# Tuning a minibinder against a DUF4276 protein

The surface covered by this binder was a patchwork of helix and loop on a DUF4276 domain-containing protein from Sphingomonadales. It included small nonpolar side chains, an exposed tyrosine and several basic residues. The 81-residue minibinder met it mainly with its first strand and first helix.

Target sequence: MLPDLVLIVEGHGDVVAMPHVVAKIGASCGLPLYTSRPIRSRGWGSIKKAGGLEGFVQLAASRHGCERVLIVVDLDDGCPVTERGLLAGRIDKLHERYGVSIEICFCIREFEAWLLASLEELPESDLKPGLDLPIERHDLIRDAKGSLRKFLEDGYSETADQGELAKRIDPSKLYQRDRSFRRFVKATTGIEYPDLDLMLAL

Starting binder: MNISELEYIFSFKGKILTLRITRLEGDNFRVKAEYKGVTATVDIVEKGASDNEEAILSAFDKAIDKAAPALIKEIKKKLEQ

No binding measurements were used here, and every structure and effect is a prediction. Each mutant was compared with the current lead, the best design up to that point.

Mutant 1 swapped Y to Q at position 8 and S to Y at position 58. Binder Y8 had rested against target S36, while S58 only grazed target S62 and H64. The predicted effect was strongly negative, and no reliable pose emerged. Losing a strand aromatic or adding a bulky ring to the helix could each have been responsible.

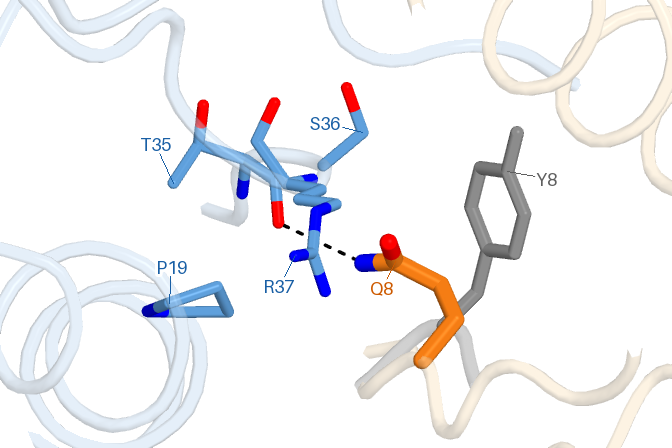
Y to Q at position 8 near target P19, T35, S36 and R37, with the old side chain gray, the new one orange and the target blue. Here and below, any dashes link polar atoms that lie close in one sampled model; the discussion ignores those that don't recur across predictions.

Mutant 2 swapped G to V at position 14, a loop glycine that brushed target A27. It underperformed in silico, with no dependable placement on the target. Glycine allows backbone angles that valine resists, and this loop may have needed them.

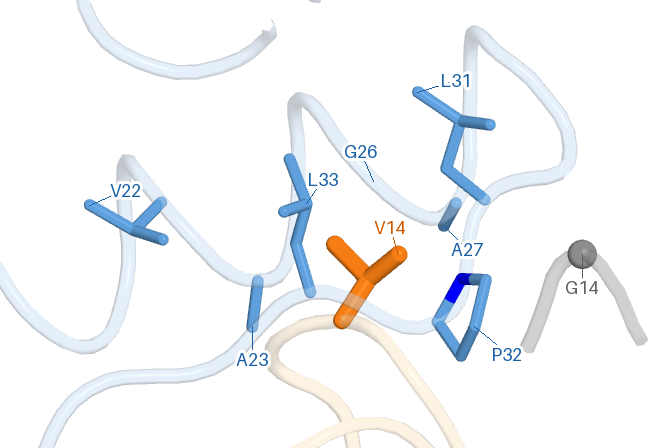
G to V at position 14, overlaid on the lead's pose, near target A23, G26 and A27.

Mutant 3 paired I to L at position 3 with F to I at position 10. Binder I3 had skimmed target R37, and F10 had lain against target M1 and Y34. The pair was expected to enhance affinity and became the current lead. L3 made no lasting contact, I10 kept only Y34, and binder I9 lost touch with target P19. The contacts did not explain the gain, although isoleucine generally suits strands.

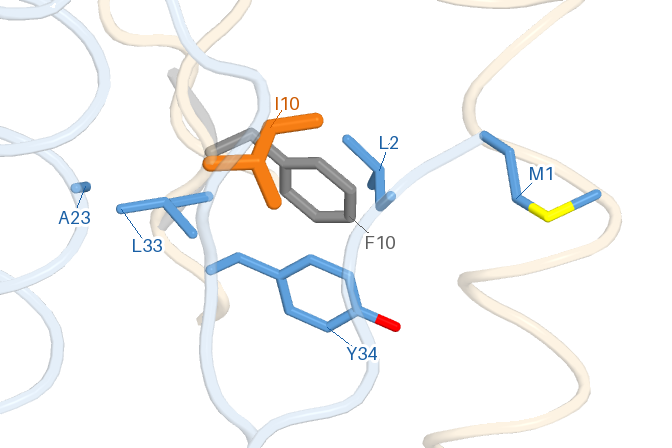
F to I at position 10 near target M1, L33 and Y34.

Mutant 4 combined I to A at position 16 with D to L at position 61. Binder I16 had covered target K24 and A27, and D61 had leaned on target H64. This mutant badly underperformed in silico and could not be placed with confidence. It shrank a hydrophobic contact and removed a charge, and either may have hurt.

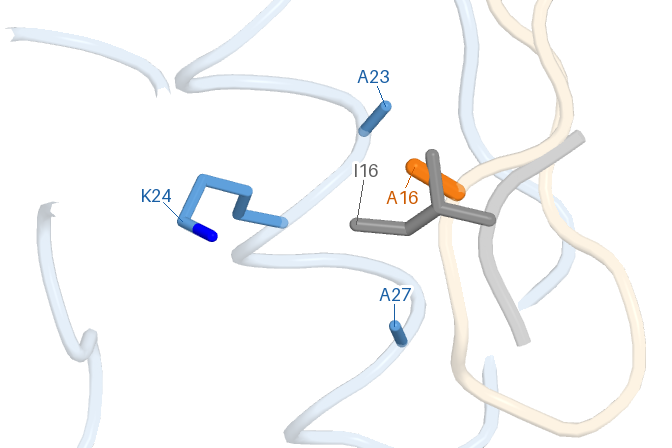
I to A at position 16, overlaid on the lead's pose, near target A23, K24 and A27.

Mutant 5 swapped T to I at position 41, a site on the fourth strand with no persistent target contact. The predicted effect was negative. Isoleucine stayed clear of the target too, so the contacts offered no explanation.

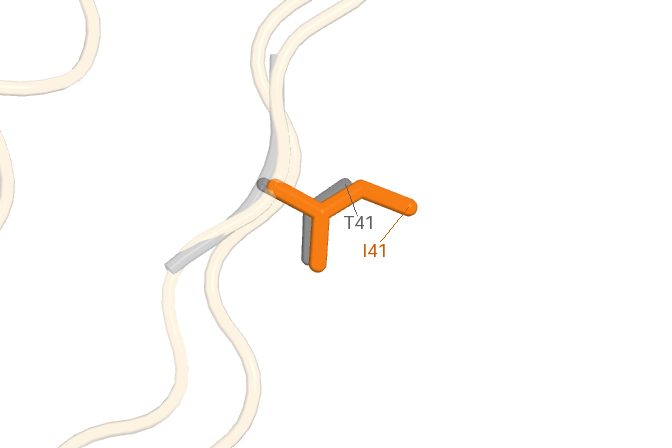
T to I at position 41, with no target residue near enough to draw.

Mutant 6 swapped I to Y at position 9, where the first strand pressed against target H20 and A23. It was expected to reduce affinity sharply, and the pose became uncertain. A tyrosine ring probably did not fit this close to the target helix.

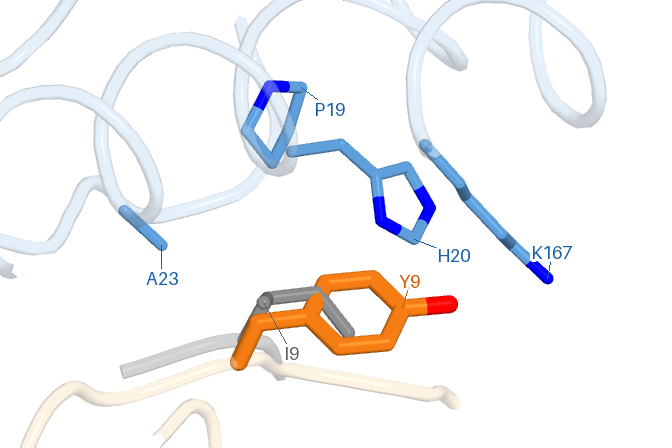
I to Y at position 9, overlaid on the lead's pose, near target P19, H20 and A23.

Mutant 7 again swapped G to V at position 14, now in the updated lead, where glycine still grazed target A27. The predicted effect was strongly negative, once more without a trustworthy pose. The repeat suggested that this loop needed glycine's flexibility or small size.

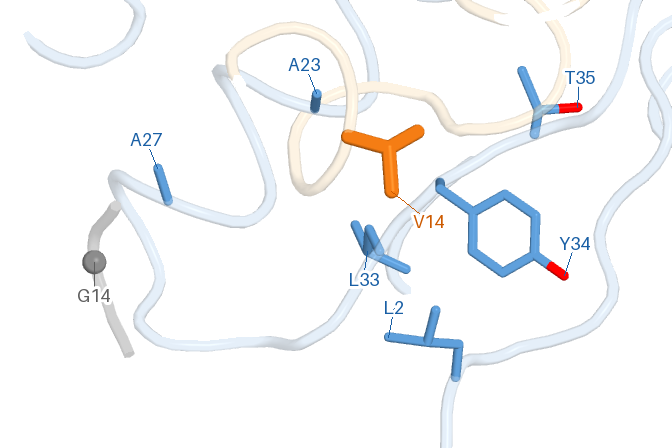
G to V at position 14, overlaid on the lead's pose, near target A23, A27 and L33.

Mutant 8 swapped D to S at position 65, where the helix aspartate had been touching and hydrogen-bonding to target H64. It outperformed the current lead in silico and replaced it. Serine settled against target L2. Elsewhere, binder I9 regained target P19, E53 formed a salt bridge with target R37, and S58 hydrogen-bonded to the backbone of target H64. A smaller, uncharged residue may have let the helix seat better.

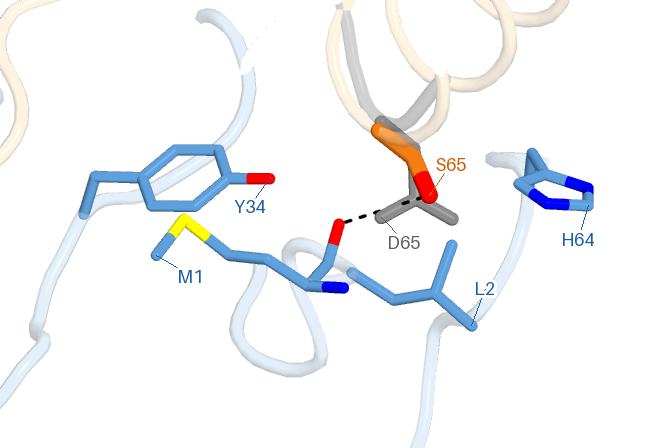
D to S at position 65 near target M1, L2, Y34 and H64.

Mutant 9 swapped S to N at position 58, the helix serine bonded to the backbone of target H64. The predicted effect was about neutral, and the lead stood. Asparagine preserved that hydrogen bond, perhaps the main requirement here, although binder L57, D61 and S65 lost their contacts with target R63, P3 and L2, respectively.

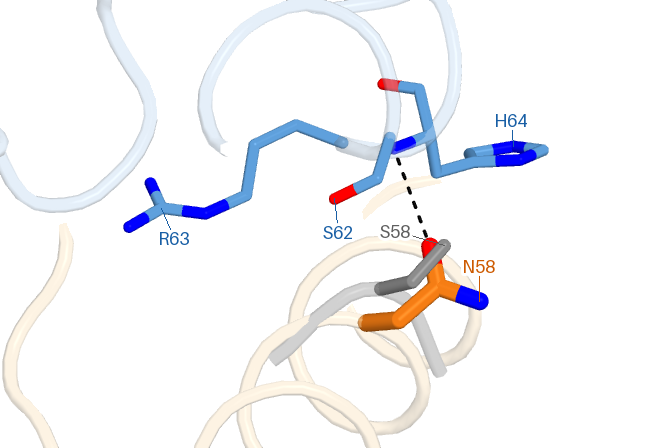
S to N at position 58 near target S62, R63 and H64.

Mutant 10 swapped S to A at position 11. This strand serine had nestled against target A23, G26 and A27, its hydroxyl bonding to the backbone of target L31 and L33. The mutant matched the current lead in silico without displacing it. Alanine lost the hydroxyl's bonds, but kept the packing and a backbone-to-backbone hydrogen bond with L33, and also packed against that leucine. Small size apparently mattered more than polarity.

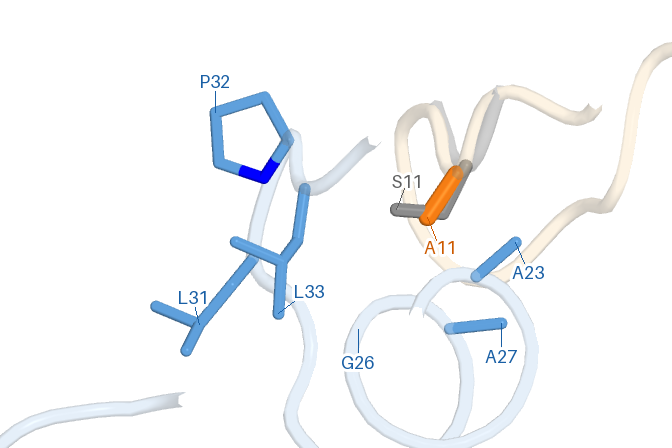
S to A at position 11 near target A23, G26, A27, L31 and L33.

Mutant 11 joined L to F at position 6 with D to E at position 61. Binder L6 had lain along target R37, while D61 now touched target P3 and hydrogen-bonded to target S36. A large reduction in affinity was expected, and no convincing pose was found. Both swaps added bulk, so either could have crowded the interface.

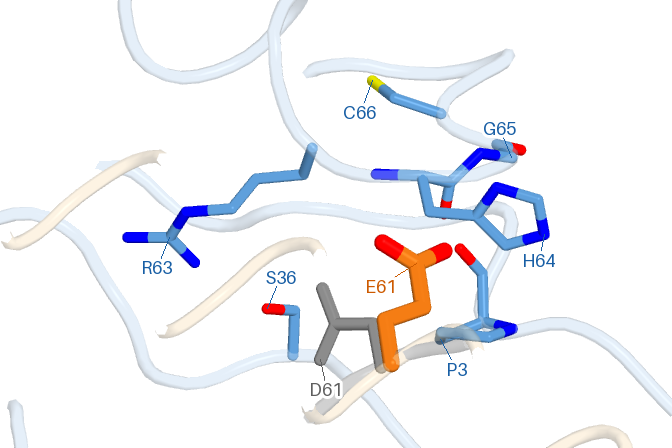
D to E at position 61, overlaid on the lead's pose, near target P3, S36 and H64.

Mutant 12 carried E to F at position 53 and K to E at position 62, both on the first helix. Binder E53 had paired with target R37, and K62 had rested on target H64. The predicted effect was strongly negative, leaving the pose unresolved. Phenylalanine cannot form a salt bridge, but the charge reversal may also have contributed.

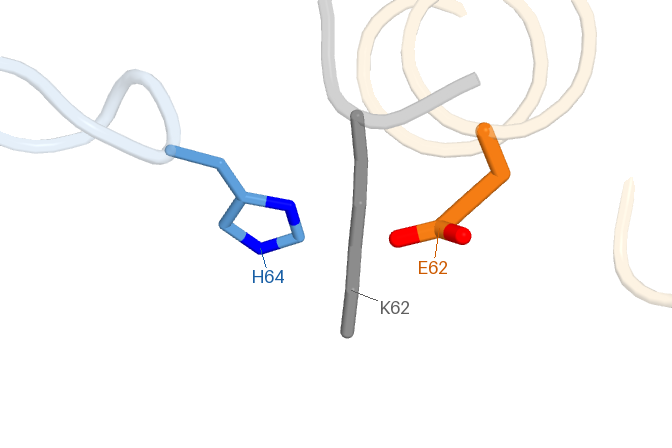
K to E at position 62 beside target H64.

Mutant 13 swapped I to K at position 72, a helix residue that only brushed target M1. It underperformed by a wide margin in silico and gave no credible pose. So slight a contact hardly explained this, and the added charge may instead have disturbed the binder's own packing.

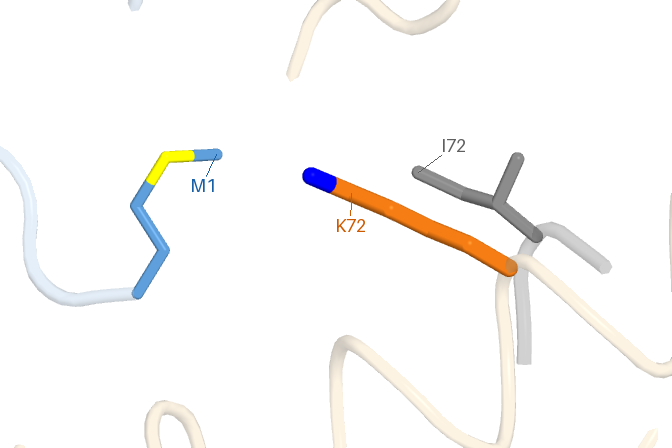
I to K at position 72 beside target M1.

Mutant 14 combined I to H at position 9 with K to Q at position 62. Binder I9 had spanned target P19, H20 and A23, and K62 had touched target H64. The pair was expected to reduce affinity greatly, and its placement was unreliable. As with tyrosine, a ring with a polar group may have fitted position 9 poorly, though the second swap prevented firm attribution.

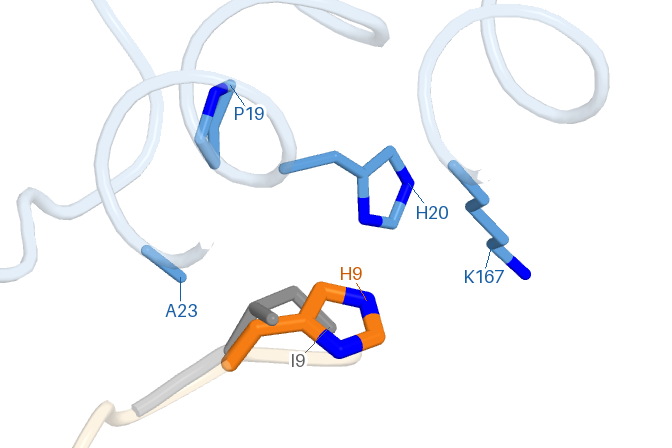
I to H at position 9 near target P19, H20 and A23.

Mutant 15 paired R to T at position 20 with L to I at position 57. Binder R20, on the second strand, had no regular target contact, while L57 lay against target R37 and R63. The predicted effect was positive, making this the current lead. T20 stayed off the target and I57 touched the same arginines, so the contacts left the gain unexplained. Threonine may have suited the strand, or isoleucine may have fitted the arginines' aliphatic stems better.

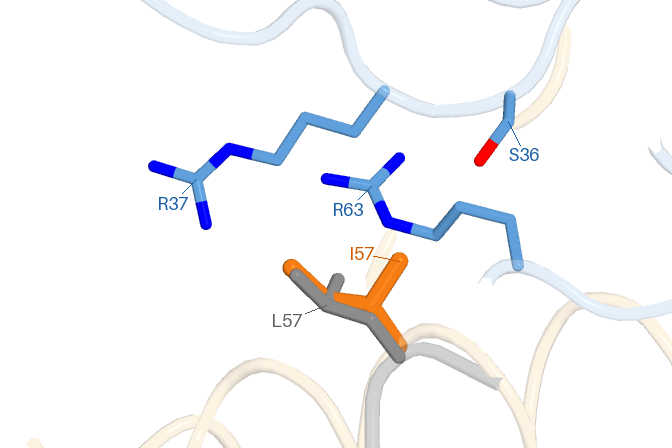
L to I at position 57 near target S36, R37 and R63.

Mutant 16 swapped E to M at position 7 and E to D at position 53. Binder E7 had skimmed target H20, and E53 had formed the salt bridge to target R37. It underperformed heavily in silico, without a well-defined pose. Aspartate may have been too short to reach the arginine, but the charge lost at position 7 could also have mattered.

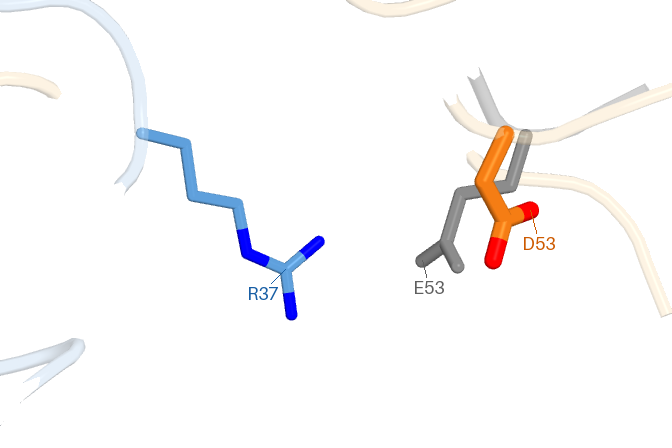
E to D at position 53, overlaid on the lead's pose, beside target R37.

Mutant 17 swapped I to N at position 16, where the second strand covered target A23, K24 and A27. The predicted effect was strongly negative, and confidence in the pose vanished. Together with the earlier mutant carrying alanine here, this suggested that the two target alanines and the lysine's stem needed a sizeable hydrophobic partner.

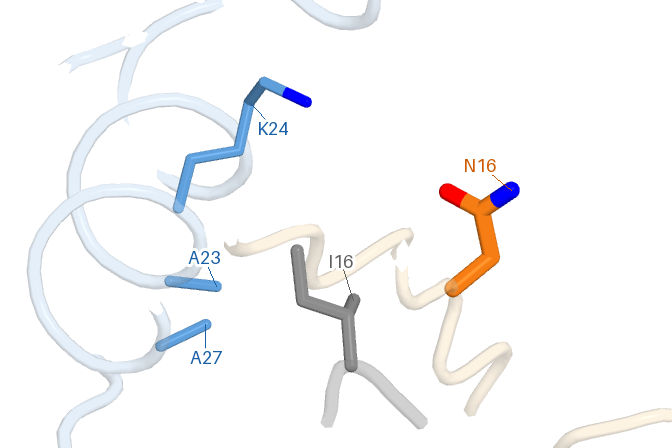
I to N at position 16, overlaid on the lead's pose, near target A23, K24 and A27.

The best design overall was mutant 15, which far outperformed the start in silico and had a confidently predicted interface. It carried I to L at position 3, F to I at position 10, R to T at position 20, L to I at position 57 and D to S at position 65.

Final binder: MNLSELEYIISFKGKILTLTITRLEGDNFRVKAEYKGVTATVDIVEKGASDNEEAIISAFDKAISKAAPALIKEIKKKLEQ

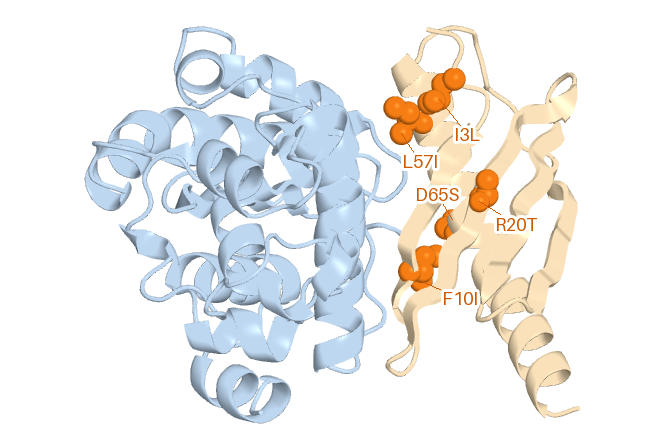
The final complex, with the target pale blue, the binder pale orange and the changed side chains as orange spheres.

Against the target helix running from P19 to A27, the predictions favored isoleucine at binder positions 9 and 16, and a small serine or alanine at 11, whose backbone bonded to target L33. Binder Y8 and I10 covered target Y34, while L6 lay along target R37.

On the binder helix, the favored arrangement put glutamates at 53 and 54 opposite target R37 and R63, with a branched hydrophobic residue at 57 touching both. Position 58 accepted serine or asparagine, and serine was preferred over aspartate at 65. D61 and K62 looked worth keeping, although they were only changed alongside other swaps, and position 54 was never varied. The predictions argued against rings at position 9, valine at 14, small or polar residues at 16, isoleucine at 41 and lysine at 72.